Interviewer: The target is the N-terminal domain of a TrmB-type transcription regulator from Desulfoluna, and the binder is a nanobody.

Target sequence: MHMDQKIFTLGLPTETVSCYLLLTGLADQDLPLTRRGVEPLWAGDAAGFHAALGELERRGVIAIPEEADAPLRLLPPEMWRD
Starting nanobody: EVQLVESGGGLVQAGGSLRLFCAASGFTFGILLNAWLRQAPGKRREWVALIYGTGRTYYADSVKDRFTISRDNAKNTVSLQMNSLKPEDTAIYFCARLSLSSGLLWGQGTQVTVSS

The two are predicted to dock like this:
């Protein structure tokens, strides 16, 4: 299971939650979570996508790897910060 | 061009029920999730219910056990059964879909008004 409903309790903007759901939708199907692969599926512009990823990372929801082509990691809810 | 169109909204008394429908036009493959969101007057849009391509569902706490999301793949539709409606459920309801073919798409919304 890749989705956790705690995401709805963090006070995140709807756009940031949308980014999390995009990532979990891919993970639910065992698809890669590379930034290059995910960005075309985003409904907004690139700046919005990167801002949403940054917020998810600041809250400990994801880890963004150093290598641009390496997949993002969804972190367990125990690591998420209010 | 793929479009999502909501229907089934309207006015209902508290305690009543409504069923919303979301129809998609055009070609689609790789459905990853469908969702319903809502936006009450003066409030941010919020996620209400989700159904993943695998069939797994999730609900906001405020609607859990009252709302049911379902998908009919043959008709390319998603529905939201809303029971035991409360005035707090008054909002514009939007459907959303994430697919490999079209990415994340949003509908235009349908009004639900619950009177006391």
């Amino acid at each position: 299971m890749h989705m956790d409903q705690k995401i709805f309790t963090l006070g995140l903007p709807t756009e940031t939650v949308s980014c999390y759901l995009l990532l979990t939708g891919l993970a639910d199907q065992d698809l890669p979570l590379t930034r290059r692969g995910v960005e075309p599926l985003w409904a907004g512009d690139a700046a919005g996508f990167h801002a949403a990823l940054g917020e998810l990372e600041r809250r400990g929801v994801i880890a963004i790897p150093e290598e641009a082509d390496a997949p993002l990691r969804l972190l367990p809810p125990e690591m998420w910060r209010d | 061009e793929v479009q999502l169109v909501e229907s089934g909204g309207g006015l209902v008394q508290a305690g009543g029920s409504l069923r919303l429908f979301c129809a998609a036009s055009g070609f689609t493959f790789g459905i990853l999730l469908n969702a319903w969101l809502r936006q009450a007057p003066g409030k941010r849009r919020e996620w209400v219910a989700l159904i993943y391509g695998t069939g797994r569902t999730y609900y906001a706490d405020s609607v859990k056990d009252r709302f049911t999301i379902s998908r009919d793949n043959a008709k390319n539709t998603v529905s939201l059964q809303m029971n035991s409606l409360k005035p707090e459920d008054t909002a514009i309801y939007f459907c959303a879909r994430l697919s490999l073919s079209s990415g994340l798409l949003w509908g235009q919304g349908t009004q639900v008004t619950v009177s006391s």

Structures and outcomes alike are computed: each change is judged by how a structure prediction model scores the interface, never by a lab measurement. The first variant puts serine in place of Tyr58 and serine in place of Gly103. What do those residues do?

Designer: Counting sequentially along the chain, Tyr58 sits in CDR2 and packs against the target's Met1, Met3 and Gln5. Gly103, in CDR3, only grazes the target's Leu41. The variant comes out behind in the prediction, so the starting design remains the best design so far. Ser58 keeps a hydrogen bond to Gln5, and Ser103 packs against Ala43. Serine is much smaller than tyrosine, so lost packing may be part of the cost.

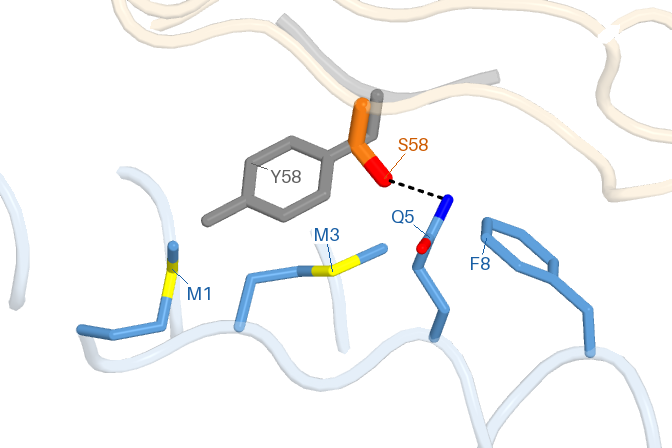
Serine in place of Tyr58, with the old side chain in gray, the new one in orange and the target's Met1, Met3, Gln5 and Phe8 in blue. Here and below, any dashes link polar atoms that lie close in one sampled model; some don't hold up in repeat predictions, and the text doesn't count them.

Interviewer: Next, tryptophan in place of Leu50 and lysine in place of Thr54?

Designer: Both are in CDR2. Leu50 packs against the target's Leu21, and Thr54 hydrogen-bonds to Asp28. By the score this variant is inferior, and neither change is kept. Trp50 now meets Met3, Gln5 and Phe8, while Lys54 packs on Gln29, bonds to the backbone of Asp28 and forms a salt bridge with Asp30. The added contacts don't explain the loss; perhaps the bulky tryptophan fits poorly where leucine sat.

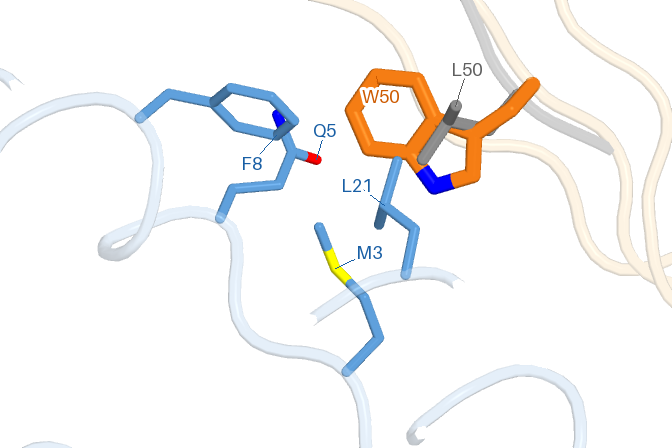
Tryptophan in place of Leu50, near the target's Met3, Gln5, Phe8 and Leu21.

Interviewer: What about asparagine in place of Thr54, with glycine in place of Tyr58?

Designer: These touch the Asp28 hydrogen bond and the packing on Met1, Met3 and Gln5. The calculation calls it roughly level, so the best design so far stays as it is. Asn54 has no steady target contact and Gly58 just brushes Met1. Elsewhere, the binder's Leu32 trades Gly25 and Leu26 for the target's Leu31, and Arg45 gains packing on Phe8. Those new contacts may offset the losses, which suggests Tyr58 is not indispensable.

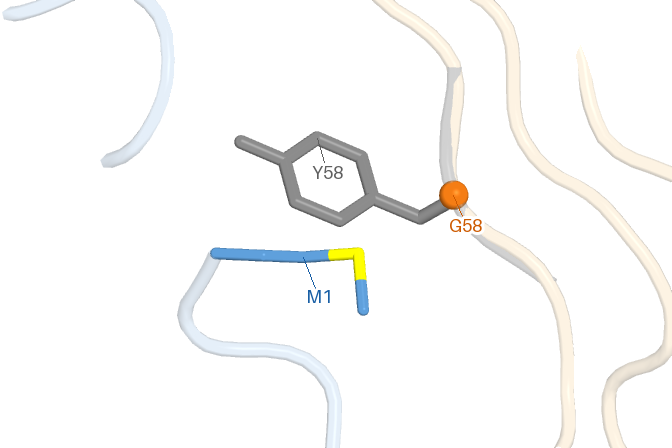
Glycine in place of Tyr58, with the old binder laid onto the new pose, beside the target's Met1.

Interviewer: Then tyrosine in place of Ile31 and isoleucine in place of Tyr52?

Designer: Ile31, in CDR1, only skims Gln29. Tyr52, in CDR2, does far more: it packs against the target's Met3, Thr24, Gly25 and Asp28, and hydrogen-bonds to Thr24. The variant is strongly disfavored by the calculation and is dropped. The model finds no binding pose it trusts, so there are no new contacts to read. Isoleucine's side chain cannot hydrogen-bond, which may matter here.

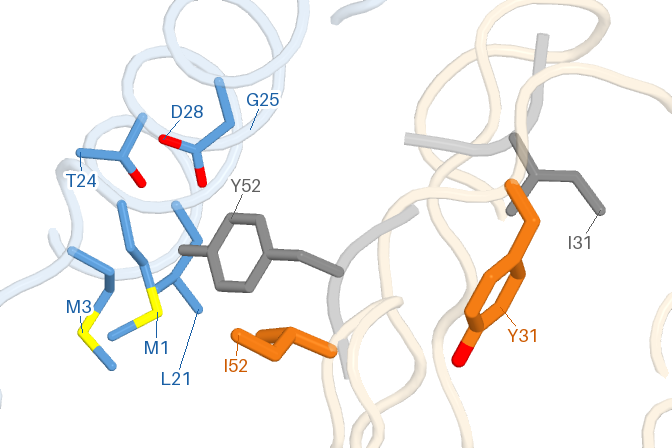
Isoleucine in place of Tyr52 and tyrosine in place of Ile31, with the target's Met1, Met3, Leu21, Thr24, Gly25 and Asp28.

Interviewer: Suppose Tyr52 becomes threonine, and tyrosine goes in place of Leu100?

Designer: That alters the same broad Tyr52 contact, plus a CDR3 leucine packed on the target's Leu31. In the prediction it comes out far behind, and the best design so far is unchanged. Again the pose is too uncertain to interpret. Threonine can still hydrogen-bond but covers much less surface than tyrosine, a plausible part of the problem.

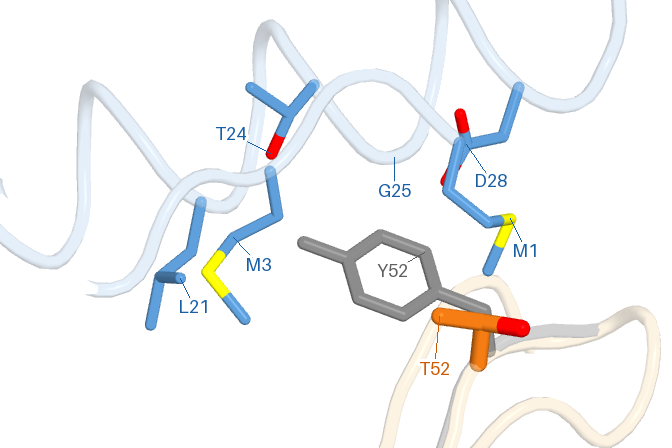
Threonine in place of Tyr52, facing the target's Met1, Met3, Leu21, Thr24, Gly25 and Asp28.

Interviewer: And phenylalanine in place of Leu50 with asparagine in place of Tyr52?

Designer: Leu50 supplies the packing on Leu21, and Tyr52 the contacts around Thr24. This variant is inferior by a wide margin, by the score, and goes no further. No reliable pose emerges. Asparagine lacks tyrosine's aromatic ring, which may weaken the packing, though the pair can't be untangled.

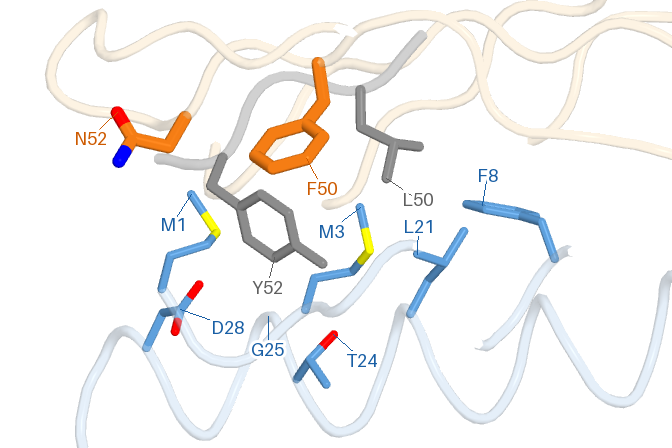
Asparagine in place of Tyr52 and phenylalanine in place of Leu50, near the target's Met1, Met3, Phe8, Leu21, Thr24, Gly25 and Asp28.

Interviewer: How about arginine in place of Leu50 and glutamine in place of Leu100?

Designer: Here two greasy contacts are at stake: Leu50 on the target's Leu21, and Leu100 on its Leu31. The calculation disfavors the variant heavily, so both leucines stay. The model can't place the complex with confidence. A charged side chain and a polar one are likely poor company for target leucines.

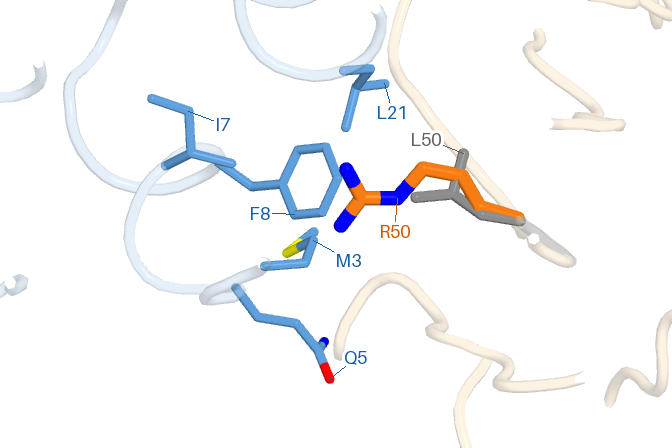
Arginine in place of Leu50, laid onto the earlier design's pose, with the target's Met3, Gln5, Ile7, Phe8 and Leu21.

Interviewer: Now serine in place of Tyr52, and tryptophan in place of Leu98?

Designer: Leu98 is a CDR3 residue packed on the target's Leu22; Tyr52 still has its wide contact and its bond to Thr24. Far behind is where this one comes out in the prediction, and it is set aside. Trp98 reaches Ser18, Leu21 and Leu22, but Ser52 merely grazes Met1, and Thr54 loses its bond to Asp28. The small serine's lost packing may outweigh what tryptophan gains.

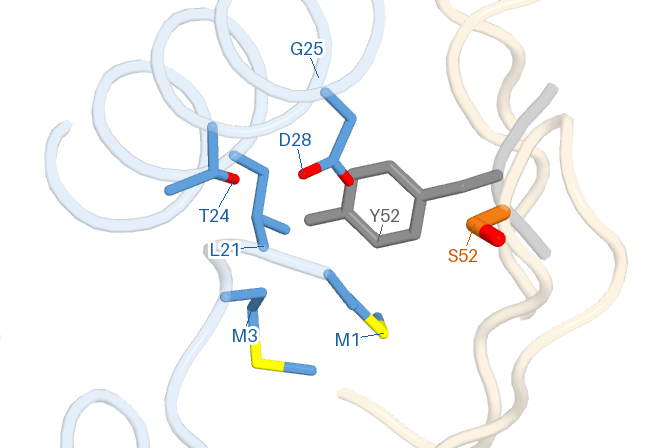
Serine in place of Tyr52, with the target's Met1, Met3, Leu21, Thr24, Gly25 and Asp28.

Interviewer: Alanine in place of Thr54 and leucine in place of Tyr58: what happens there?

Designer: Thr54 offers the hydrogen bond to Asp28, and Tyr58 the packing on Met1, Met3 and Gln5. The score rates the variant inferior, and the best design so far holds. Leu58 keeps Met3 and Gln5 but not Met1, while Ala54 has no steady contact. Alanine's side chain can't hydrogen-bond, so losing the link to Asp28 may contribute.

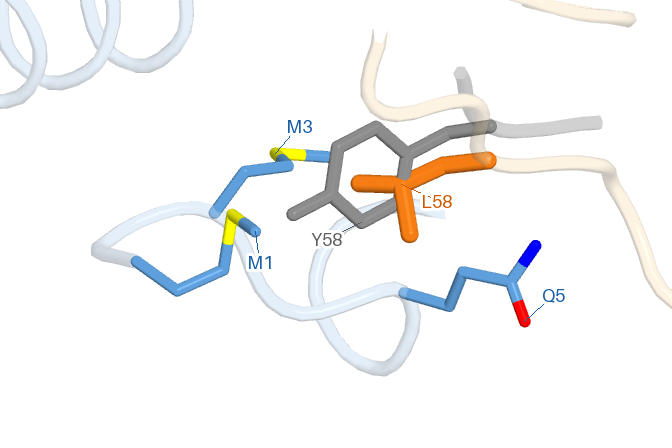
Leucine in place of Tyr58, beside the target's Met1, Met3 and Gln5.

Interviewer: Next, serine in place of Tyr58 again, this time with phenylalanine in place of Leu100?

Designer: Tyr58 packs at Met1, Met3 and Gln5, and Leu100 on the target's Leu31. The result is strongly disfavored by the calculation, and neither change is kept. With no dependable pose, the contacts can't say why. Phenylalanine is also hydrophobic, so if it contributes, its bulk is a likelier culprit than its polarity.

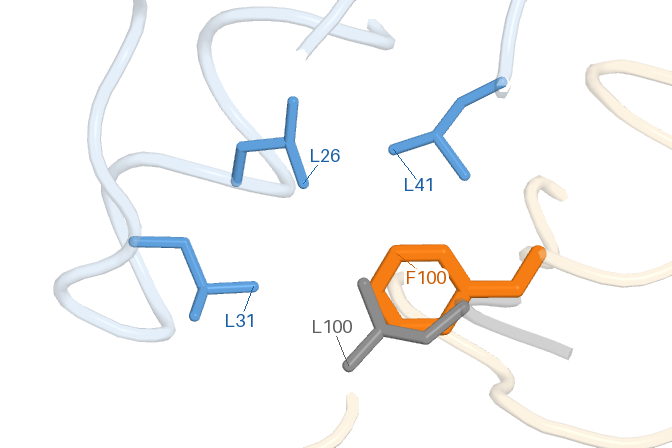
Phenylalanine in place of Leu100, near the target's Leu26, Leu31 and Leu41.

Interviewer: Isoleucine in place of Arg56, with lysine in place of Gly103?

Designer: Arg56, in CDR2, packs on the target's Met1; Gly103 only brushes Leu41. This variant comes out behind in the prediction and is not carried forward. Ile56 still packs on Met1, Lys103 packs on Leu41, and the binder's Arg44 gains a hydrogen bond to the backbone of Gly11. Thr54, however, loses its bond to Asp28, one possible reason for the drop.

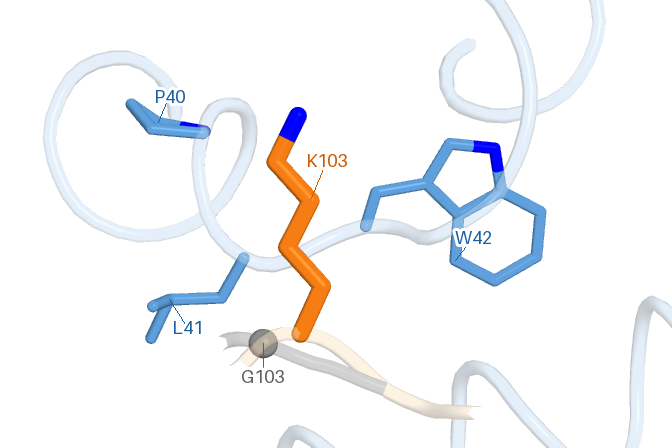
Lysine in place of Gly103, with the target's Pro40, Leu41 and Trp42.

Interviewer: And threonine in place of Tyr58 plus threonine in place of Ser99?

Designer: Tyr58 has its usual packing on Met1, Met3 and Gln5, while Ser99, in CDR3, hardly meets Leu41. By the score the variant is inferior, so the best design so far stands. Thr58 just skims Met1 and Met3, and Thr99 finds no steady contact. Tyr52 adds Met1 but stops packing on Thr24. Threonine's smaller size may explain the thinner contact at 58.

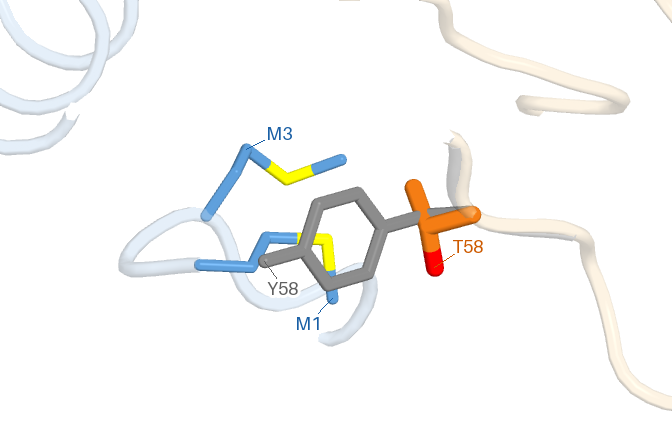
Threonine in place of Tyr58, with the old binder laid onto the new pose, near the target's Met1 and Met3.

Interviewer: What if isoleucine goes in place of Tyr58 and alanine in place of Leu104?

Designer: Leu104, in CDR3, pairs backbone to backbone with the target's Leu41 and packs on Ala43. Tyr58 covers Met1, Met3 and Gln5. The calculation strongly disfavors the variant, and both original residues stay. No trustworthy pose is found. Alanine offers less hydrophobic surface than leucine, which may hurt, but isoleucine could share the blame.

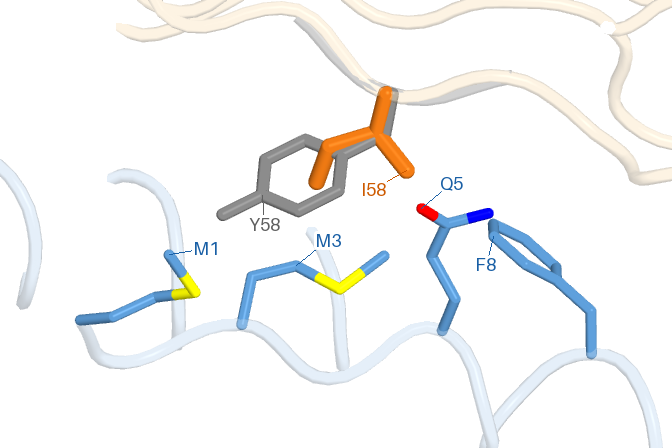
Isoleucine in place of Tyr58, laid onto the earlier design's pose, with the target's Met1, Met3, Gln5 and Phe8.

Interviewer: Aspartate in place of Tyr52, together with serine in place of Thr54?

Designer: Tyr52 is the residue with the broad packing and the bond to Thr24; Thr54 bonds to Asp28. This variant comes out ahead in the prediction, and both changes carry forward. Yet Asp52 barely reaches Met1 and Ser54 has no steady contact. Leu50 and Tyr58 gain packing on the target's Phe8, which may help, but the contacts don't really account for the gain, nor show which change matters.

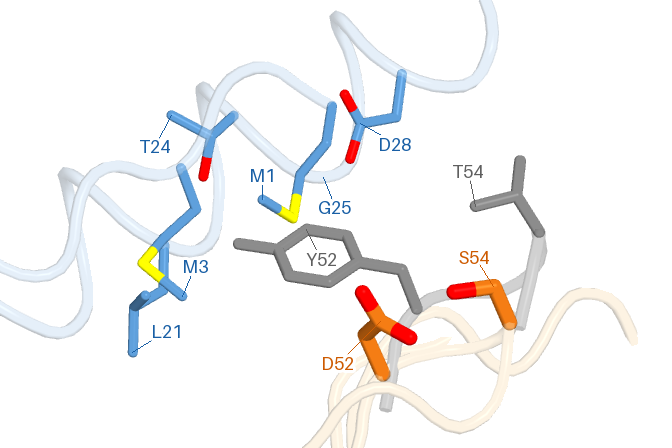
Aspartate in place of Tyr52 and serine in place of Thr54, with the target's Met1, Met3, Leu21, Thr24, Gly25 and Asp28.

Interviewer: From that design, glutamine in place of Leu98 and threonine in place of Ser99?

Designer: Leu98 packs on the target's Leu22, and Ser99 scarcely touches Leu41. Well behind, says the prediction, so the best design so far keeps Asp52 and Ser54 and gains nothing new. The pose is unreliable. Polar glutamine probably suits the hydrophobic Leu22 badly.

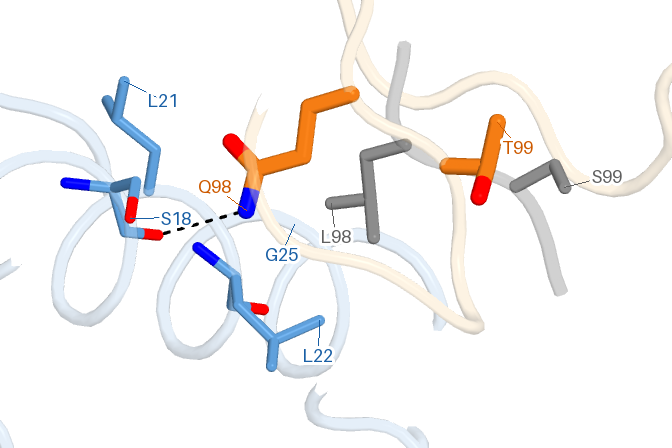
Glutamine in place of Leu98 and threonine in place of Ser99, near the target's Ser18, Leu21, Leu22 and Gly25.

Interviewer: Now tyrosine in place of Asp52, restoring the original residue, and phenylalanine in place of Leu98?

Designer: Asp52 does little beyond grazing Met1, and Leu98 packs on Leu22. The variant is favored by the calculation, and both changes join the best design so far, alongside Ser54. Tyr52 again packs on Met1, Met3, Thr24, Gly25 and Asp28 and bonds to Thr24. Phe98 covers Ser18, Leu21 and Leu22, and Ser54's backbone now bonds to Asp28. Two larger aromatic contacts plausibly help, in shares we can't separate.

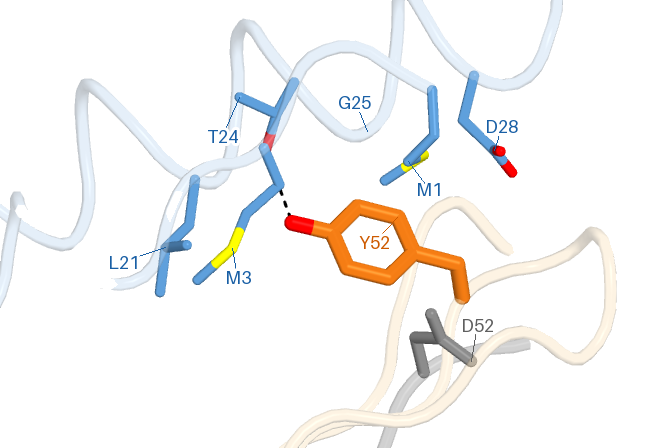
Tyrosine in place of Asp52, with the target's Met1, Met3, Leu21, Thr24, Gly25 and Asp28.

Interviewer: Leucine in place of Tyr58, with phenylalanine in place of Gly103?

Designer: In this design Tyr58 packs on Met3 and Gln5, and Gly103 still only brushes Leu41. By the score the variant is far inferior, and it is dropped. Leu58 holds the same two contacts, and Phe103 packs on Leu22, Leu41, Trp42 and Ala43. But Leu104 loses both its backbone pairing with Leu41 and its packing on Ala43; phenylalanine's bulk next door may be what disturbs it.

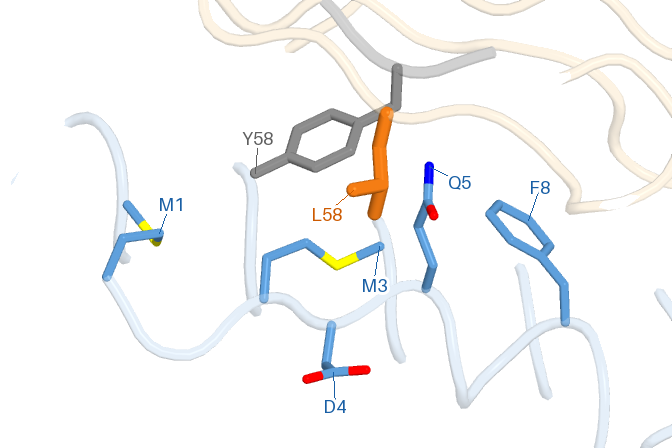
Leucine in place of Tyr58, near the target's Met1, Met3, Asp4, Gln5 and Phe8.

Interviewer: And histidine in place of Gly53, with tyrosine in place of Ser99?

Designer: Gly53, in CDR2, lightly touches Asp28 and Gln29; Ser99 lightly touches Leu41. The variant comes out behind in the prediction, leaving the best design so far intact. His53 packs on Gln29, but Tyr99 finds no steady contact, and Leu104 again loses Leu41 and Ala43. Added bulk in these loops may cost that CDR3 contact, though which change is responsible is unclear.

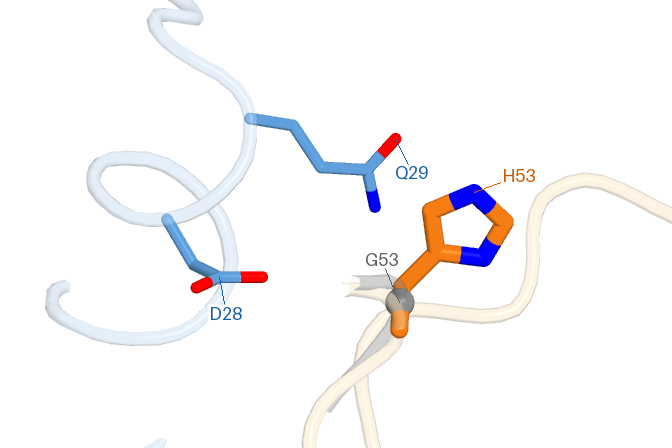
Histidine in place of Gly53, beside the target's Asp28 and Gln29.

Interviewer: Which design is the overall best, then?

Designer: The one with Tyr52 restored. It differs from the start by two changes, serine in place of Thr54 and phenylalanine in place of Leu98, and is far superior to it by the score.

Final nanobody: EVQLVESGGGLVQAGGSLRLFCAASGFTFGILLNAWLRQAPGKRREWVALIYGSGRTYYADSVKDRFTISRDNAKNTVSLQMNSLKPEDTAIYFCARFSLSSGLLWGQGTQVTVSS

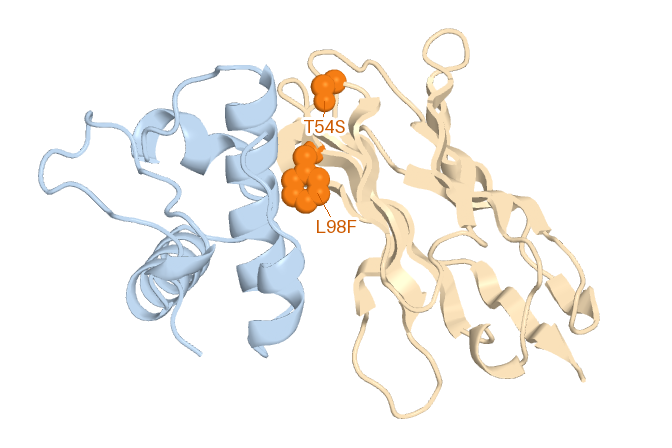
The whole final complex, target pale blue and nanobody pale orange, with the side chains that differ from the start as orange spheres.

Interviewer: So what does this target want from a binder?

Designer: The predictions favor a hydrophobic core with a few well-placed hydrogen bonds. Leucine suits position 50, against the target's Leu21, and position 100, against its Leu31; every replacement tried at either falls behind, aromatic or polar, though always in a pair. Leu104 looks worth keeping for Leu41 and Ala43. At 98, phenylalanine appears in the best design and glutamine in a poor one; tryptophan makes similar contacts but was tried only alongside Ser52, so its merit is open.

At 52, a tyrosine reaching from Met1 to Asp28 is the safest choice. Isoleucine, threonine, asparagine and serine all appear in variants far behind, yet aspartate sits in one that moves ahead, so tyrosine isn't strictly required. Tyr58 is also best kept, although glycine beside Asn54 comes out level. At 54, a small hydroxyl side chain near Asp28 seems suitable; lysine and alanine fare worse in their pairs.

What to avoid is charge or polarity against the target's leucines, and changes at 53, 99 and 103, where none tried helps. New contacts alone are no guarantee: several variants gain them and still fall behind.